# Design review: a helical minibinder against a conserved domain protein

The starting design is an 83-residue minibinder that meets its target, a conserved domain protein, through its second and fourth helices. Every structure and outcome described here is a computed prediction, and none comes from an experiment.

Target sequence: MTNRATCRIIETLGSPTTDAAIGCLIGLGHHELADKLAAAEYDRDFWQRSLDKLPRNSELAGADDNDNADPFWAFKYKDVAAGDLAFSNLTAAQKEVNRLSAEVEEIRQQMILQLPLGTYEDHLGL

Starting design: MSEKKRKETVEELKPYIQDPAAKRLAIDFLVEAMGKSPEEVEEIVEKVENGEELDSSEEEYFALDMAVDYLKYMLKKEERERQ

The two are predicted to dock like this:
Amino acid sequence: MTNRATCRIIETLGSPTTDAAIGCLIGLGHHELADKLAAAEYDRDFWQRSLDKLPRNSELAGADDNDNADPFWAFKYKDVAAGDLAFSNLTAAQKEVNRLSAEVEEIRQQMILQLPLGTYEDHLGL
Amino acid sequence: MSEKKRKETVEELKPYIQDPAAKRLAIDFLVEAMGKSPEEVEEIVEKVENGEELDSSEEEYFALDMAVDYLKYMLKKEERERQ
């Protein structure tokens, strides 16, 4: 593998949840991490879509643009139980995506260190 | 939710819950999503299973739609764990 090809892989792994990044992990032999990351992303995407489909309760006090920092945000949905279920699972899935993405970042940093000094910086035009 | 979409949701769910394991998963999910007792949810699910008319709220139909997606999601996860 050329230094140029390695630099493109390192750059791709900077966005670890993409199909390209998962493909790179498989190509590098990190099959378990790739599988776990794909599964965690699938979980997050499912719960995000579920939350996005839920009807909002526009009649409640509070802005429709309320962020997820409010611990009572589930009351923004007509079905509070469904909202709480989807949000709880989305939060857990996002945490797992974040944990696995940190492992990808460690791999990315090790790959940079294996390049000749200055090579990745030259790739970035620095 | 439109009357057309409500009918489509029920018709899509019905074949999945013919399988007892999928029926149990759907019941457990709907207890959480509807915030209802298992007995109430079982009644709704049995009506869907048997093709009976539902007297359900709009929120309950959205939960049923979620259950369809949830069963597909769980089947996909089960397949991945076997690999």

Binder helix 4 supplies most of the interface. Its Tyr73 lies against target Tyr42, Asp43 and Phe46 and hydrogen-bonds to Asp43, while its Tyr70 meets target Phe46 and Trp47. Binder Asp69 forms a salt bridge with target Lys53, and binder Met66 and Phe62 cover target Leu54 and Pro55. From helix 2, Phe29 rests on target Trp47 and Leu85, and Ala33 makes a backbone hydrogen bond with target Ala82.

All substitutions are in the binder. Each mutant is built on, and compared with, the incumbent, the best design at that point.

## Mutant 1

Relative to the starting design, arginine in place of Tyr73 with leucine in place of Lys76 seems to strongly disfavor complex formation. No reliable binding arrangement emerges. Arginine could in principle pair with target Asp43, but it lacks the ring that tyrosine sets against target Tyr42 and Phe46. That loss is a plausible cause, although Lys76 also leans on target Tyr42 and may share the responsibility.

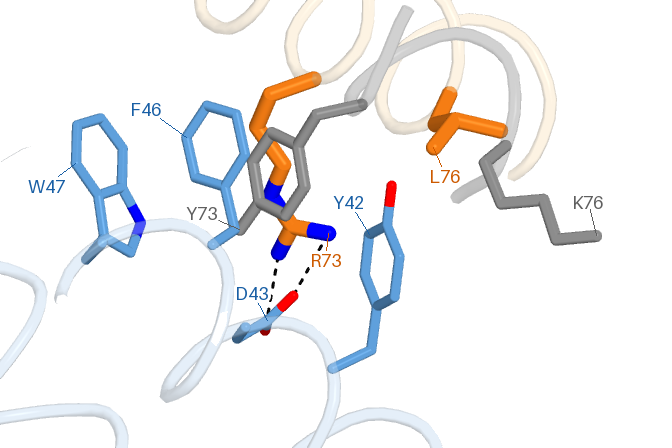
Arg73 and Leu76 near target Tyr42, Asp43, Phe46 and Trp47, with old side chains in gray, new ones in orange and target residues in blue. Each close-up shows one of several predicted models, with close polar atoms joined by dashes; the discussion ignores those that don't recur across predictions.

## Mutant 2

The predicted affinity conferred by threonine in place of Ser57 and methionine in place of Arg80 exceeds that of the incumbent. Neither serine nor threonine at loop position 57 holds a lasting contact with the target. Arg80, near the end of helix 4, rests on target Ala39, which the uncharged methionine only grazes. These contacts do not explain the gain. Both substitutions are carried forward.

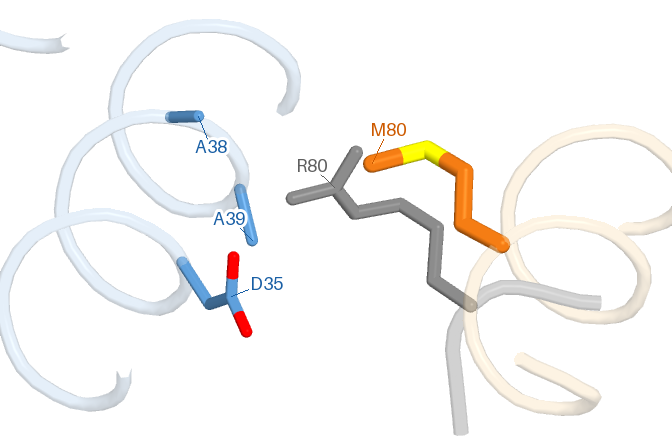
Methionine in place of Arg80, beside target Asp35, Ala38 and Ala39.

## Mutant 3

With phenylalanine in place of both Met34 and Tyr70, the modelled grip on the target is far looser than before. The complex cannot be placed with any certainty. Position 70 keeps a ring suited to target Phe46 and Trp47 and loses only a hydroxyl. Met34, on helix 2, just brushes target Ala81, where a rigid ring may be hard to accommodate. This mutant alone cannot separate the two effects.

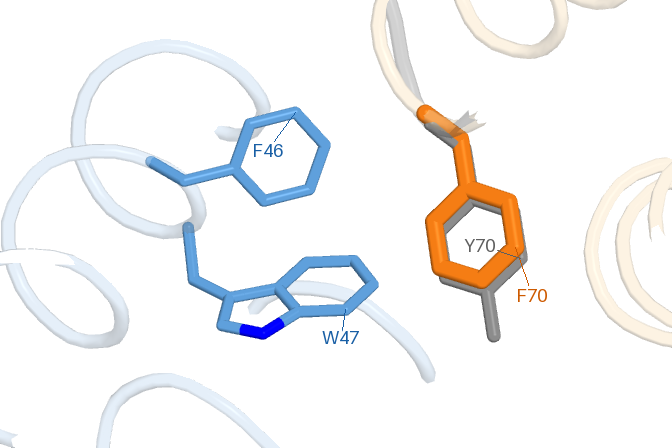
Phenylalanine in place of Tyr70, with target Phe46 and Trp47.

## Mutant 4

Here glycine in place of Ala26 and tyrosine in place of Phe62 keep predicted binding about steady. Position 26 in helix 2 makes no regular contact with the target in either form. Tyr62 lies against target Pro55 just as phenylalanine does, consistent with proline's liking for aromatic faces. The incumbent stays.

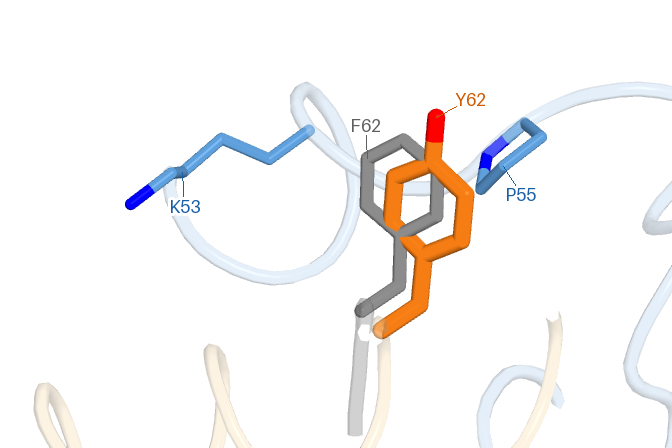
Tyrosine in place of Phe62, near target Lys53 and Pro55.

## Mutant 5

Tyrosine in place of Phe62 with arginine in place of Lys76 is thought to leave this binder about as able to bind the target. The ring at 62 again covers target Pro55, and arginine takes over lysine's contact with target Tyr42. Both substitutions preserve the character of the side chain, which probably explains the unchanged result. Neither is adopted here.

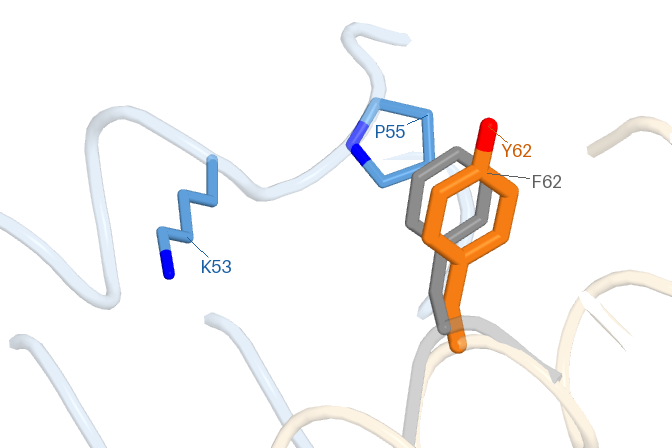
Tyr62 replacing phenylalanine, shown with target Lys53 and Pro55.

## Mutant 6

Glutamine in place of Asp65, tryptophan in place of Tyr73 and histidine in place of Lys77 together seem to disfavor complex formation. The binder also docks differently. In the incumbent, Lys77 rests on target Tyr42 and forms a salt bridge with target Asp43, complementing Tyr73. In the mutant, Trp73 instead meets target Ile22, Ile26 and Ala38, and both it and His77 hydrogen-bond to target Asp35. Position 65 stays out of contact. Replacing both partners of target Asp43 may be what releases the original pose.

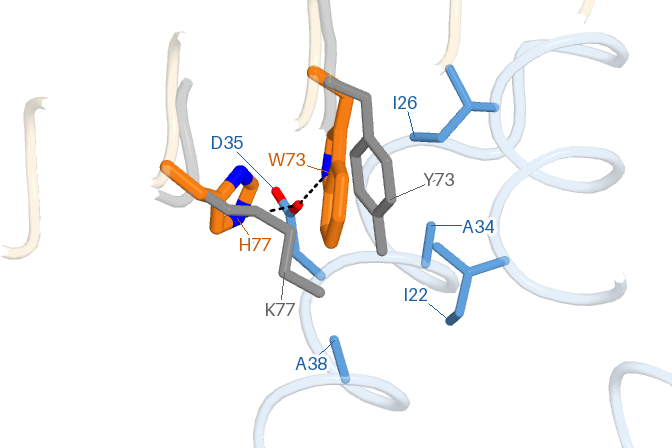
Trp73 and His77 with target Ile22, Ile26, Ala34, Asp35 and Ala38, with the old binder overlaid on the new pose.

## Mutant 7

The computed affinity with aspartate in place of Phe29 and alanine in place of Glu59 trails the incumbent's by a wide margin. No trustworthy pose is found. Aspartate puts a short, charged group where a ring covers target Trp47 and Leu85, a likely poor match for that nonpolar patch. Glu59, early in helix 4, also gives up the side chain that reaches target Asp79, so its contribution remains open.

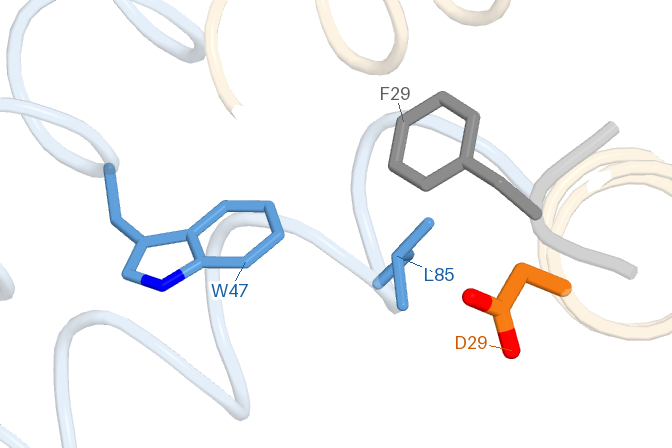
Aspartate in place of Phe29 near target Trp47 and Leu85, with the mutant overlaid on the earlier pose.

## Mutant 8

With glutamine in place of Glu32, tyrosine in place of Phe62 and phenylalanine in place of Tyr70, the predicted grip is tighter than before. Each position keeps its target partners: Gln32 has Leu85, Tyr62 has Pro55, and Phe70 has Phe46 and Trp47. Binder Met66 also picks up a contact with target Ala82 that the incumbent lacks.

Shedding a charge and a hydroxyl beside nonpolar residues may help, but no single substitution can be credited. Since Phe70 is tolerated here, Phe34 becomes the likelier cause of the loss in mutant 3. All three substitutions are carried forward.

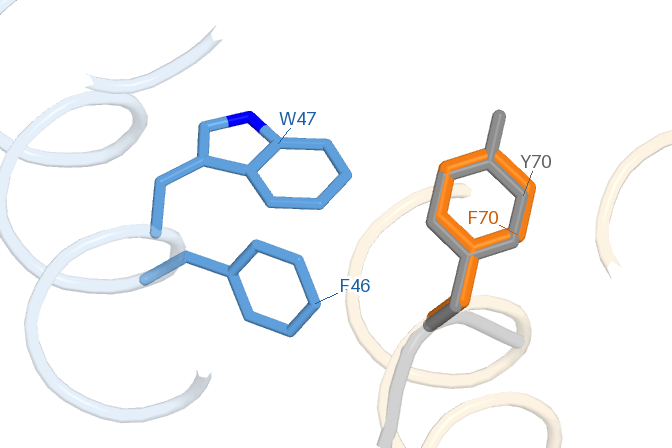
Phe70 replacing tyrosine, beside target Phe46 and Trp47.

## Mutant 9

Here leucine in place of Met66 and phenylalanine in place of Tyr73 sharply lower predicted binding. The binder has no dependable placement. Phenylalanine keeps the ring at 73 but cannot donate the hydrogen bond to target Asp43. Branched leucine may also fit less well than flexible methionine against target Leu54 and Ala82. Either change could account for the loss.

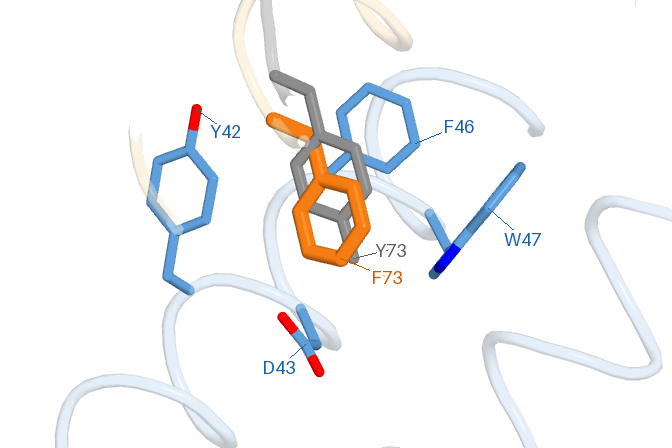
Phenylalanine in place of Tyr73, with target Tyr42, Asp43, Phe46 and Trp47.

## Mutant 10

Glycine in place of Glu59 with arginine in place of Lys76 is thought to leave this binder better able to bind the target. Glu59 only skims target Asp79, whereas glycine lies lightly along the target loop at Phe75, Tyr77, Asp79 and Val80. Neighboring binder residues gain contacts: Thr57 hydrogen-bonds to target Asp79, Glu58 rests on target Tyr77, and Ala33 adds a backbone hydrogen bond with target Ala81.

Arg76 simply keeps the contact with target Tyr42, and it brought no evident gain in mutant 5. The likelier explanation is therefore that removing an acidic side chain lets the binder approach this acidic loop more closely. Both substitutions are carried forward.

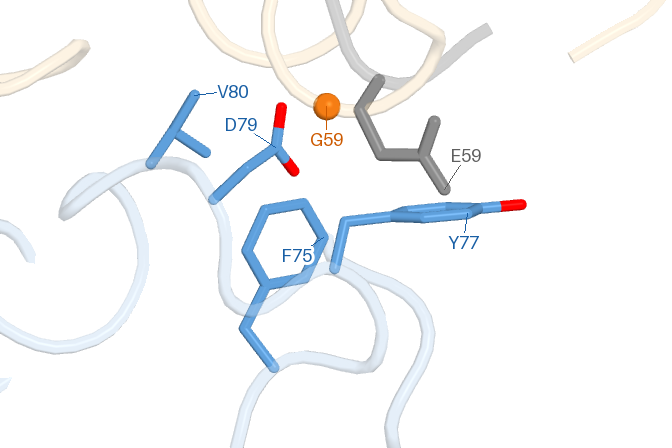
Glycine in place of Glu59, next to target Phe75, Tyr77, Asp79 and Val80.

## Mutant 11

Relative to the incumbent, alanine in place of Val10 with glycine in place of Ala26 seems to disfavor complex formation. Neither position holds a contact with the target, yet binder Thr57 loses its hydrogen bond to target Asp79 and binder Tyr62 leaves target Leu54. Binder Glu60 also moves away from the like-charged target Asp79, without rescuing the result. Gly26 was tolerated in mutant 4, so the smaller side chain at 10 in helix 1 is the stronger suspect, perhaps through looser internal packing.

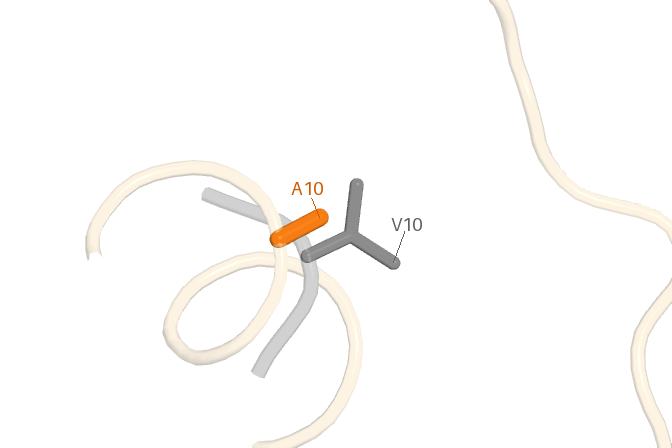
Alanine in place of Val10, with no target residue near enough to show.

## Mutant 12

The predicted affinity with aspartate in place of Met34 and tyrosine in place of Gly59 falls far below the incumbent's. Met34 lightly touches target Asp79, Val80 and Ala81, but aspartate loses these contacts and may be repelled by Asp79. Tyr59 presses against target Asp79, and the three contacts gained in mutant 10 disappear, although binder Met80 now rests on target Ala39. Bulk at 59, charge at 34 or both probably hold the binder off the loop.

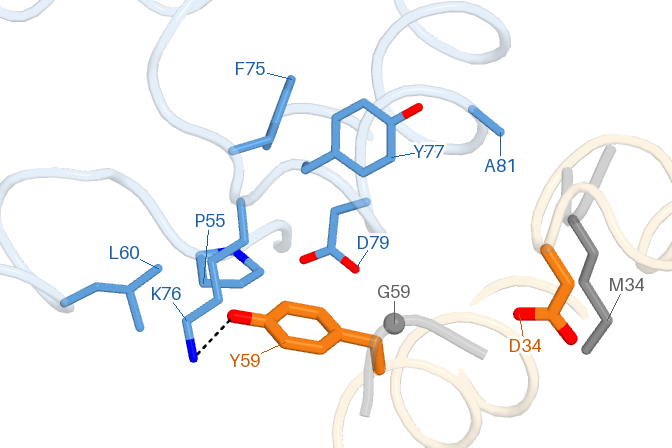
Tyr59 and Asp34 with target Pro55, Leu60, Phe75, Lys76, Tyr77, Asp79 and Ala81.

## Mutant 13

With isoleucine in place of Tyr73 and tyrosine in place of Lys77, the modelled grip is much looser than before. The prediction settles on no credible complex. Isoleucine offers neither the ring for target Tyr42 and Phe46 nor the hydroxyl for target Asp43, and tyrosine at 77 cannot form the salt bridge. As in mutant 6, losing both partners of that aspartate is a likely cause.

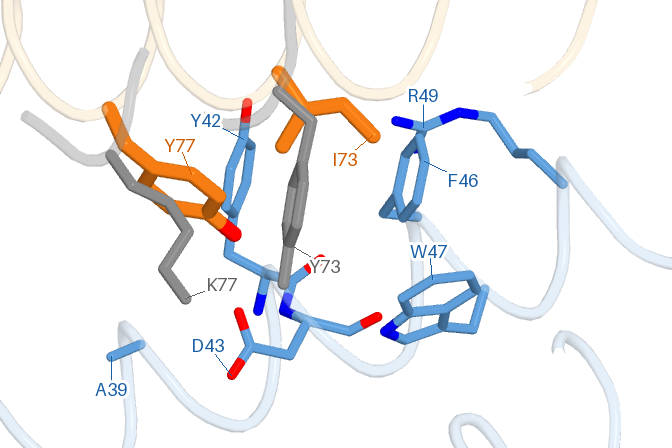
Ile73 and Tyr77 near target Ala39, Tyr42, Asp43, Phe46, Trp47 and Arg49, with the mutant overlaid on the earlier pose.

## Mutant 14

Here valine in place of Phe29 and lysine in place of Phe70 greatly lower expected binding. The docking becomes too uncertain to interpret. Both original rings contact target Trp47, with Phe29 also covering target Leu85 and Phe70 covering target Phe46. Valine has less reach and lysine brings a charge, so the pair probably dismantles this hydrophobic cluster.

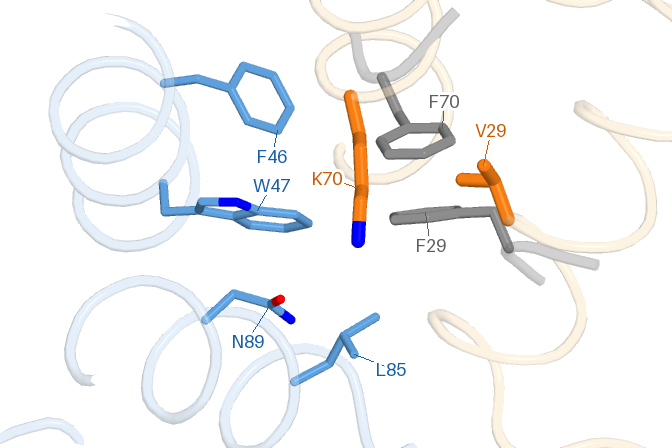
Lys70 and Val29 near target Phe46, Trp47, Leu85 and Asn89, with the mutant overlaid on the earlier pose.

## Mutant 15

Glutamate in place of Lys5, glycine in place of Ala26 and arginine in place of Pro38 are thought to leave this binder far less able to bind the target. These positions, in helices 1, 2 and 3, all lie outside the interface. Even so, binder Ala33, Thr57 and Glu58 lose their contacts with target Ala81, Asp79 and Tyr77. An indirect shift in the fold is possible, but the contacts do not reveal the cause.

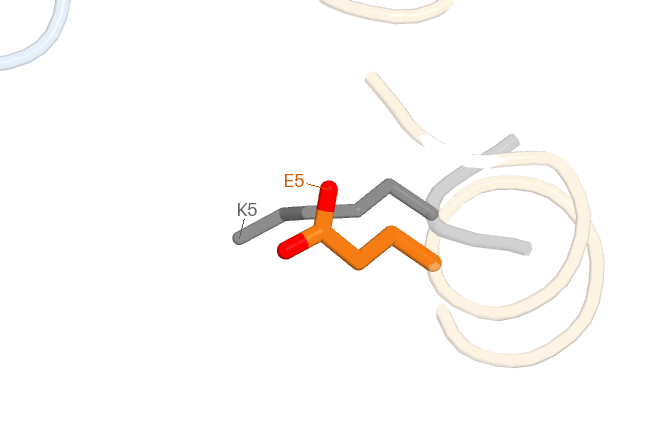
Glutamate in place of Lys5, with no target residue within drawing range.

## Mutant 16

Lysine in place of Arg6, arginine in place of Lys7 and alanine in place of Val10 together seem to disfavor complex formation. None of these helix 1 residues engages the target, but the same three contacts vanish as in mutant 15. The first two substitutions conserve charge, and Ala10 also appears in mutant 11. That suggests, without proving, that Val10 helps support the binding surface.

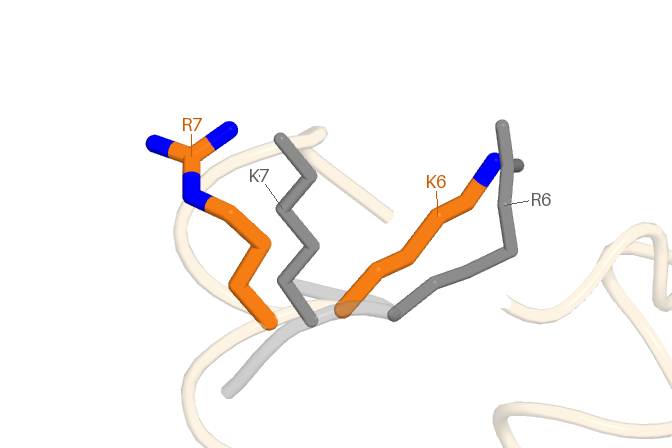
Lys6 and Arg7, with no target residue close enough to appear.

## Mutant 17

The computed affinity with lysine in place of Gln18, arginine in place of Glu46 and asparagine in place of Arg82 trails that of the incumbent. These binder positions, in helices 1, 3 and 4, have no sustained target contact before or after. The interface changes as in mutant 11: binder Thr57 and Glu60 draw away from target Asp79, and binder Tyr62 from target Leu54. Why these substitutions have that effect is unclear.

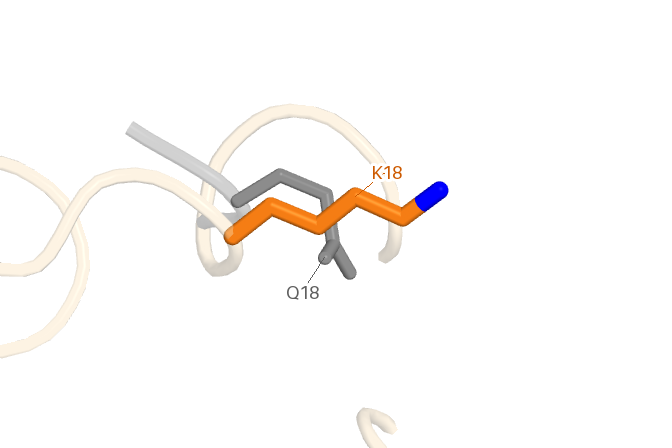
Lysine in place of Gln18, with no target residue nearby to draw.

## The resulting design

Mutant 10 is the best design overall. It carries Gln32, Thr57, Gly59, Tyr62, Phe70, Arg76 and Met80, has a confidently modelled interface, and is predicted to bind far better than the starting design.

Final sequence: MSEKKRKETVEELKPYIQDPAAKRLAIDFLVQAMGKSPEEVEEIVEKVENGEELDSTEGEYYALDMAVDFLKYMLRKEEMERQ

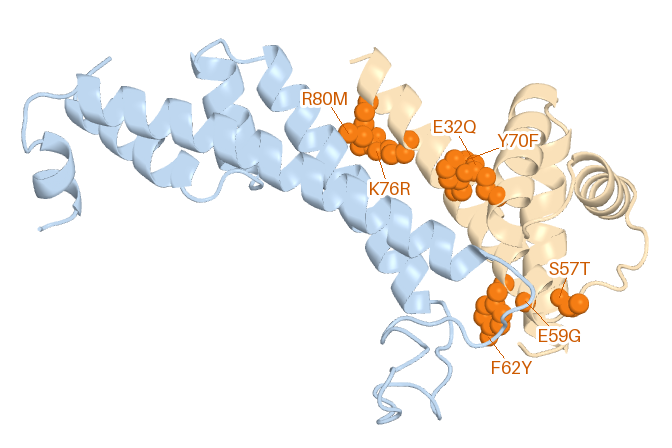
The whole final complex, with the target in pale blue, the binder in pale orange and side chains that differ from the start as orange spheres.

## What the target wants

The predictions favor aromatic rings at binder positions 29 and 70 around target Trp47, with phenylalanine serving at both. They favor tyrosine at 73 and lysine at 77, which cover target Tyr42 and give target Asp43 a hydrogen bond and a salt bridge. Every mutant that replaces Tyr73 fares worse, although each carries another change as well.

Along the rest of helix 4, the favored design keeps Asp69 for target Lys53, flexible Met66 for target Leu54 and Ala82, and an aromatic ring at 62 for target Pro55. Either lysine or arginine suits 76. Near the target's Phe75 to Val80 loop, the predictions favor a close approach, with glycine at 59, Thr57 bonding to target Asp79, and the Ala33 backbone pairing with target Ala81 and Ala82.

The changes to avoid, as far as these combined substitutions show, are charged or small residues in the aromatic cluster, bulk at 59, and a ring or an acid in place of Met34. Positions away from the interface, including Val10, also deserve care, because changes there repeatedly accompany lost loop contacts and weaker predicted binding.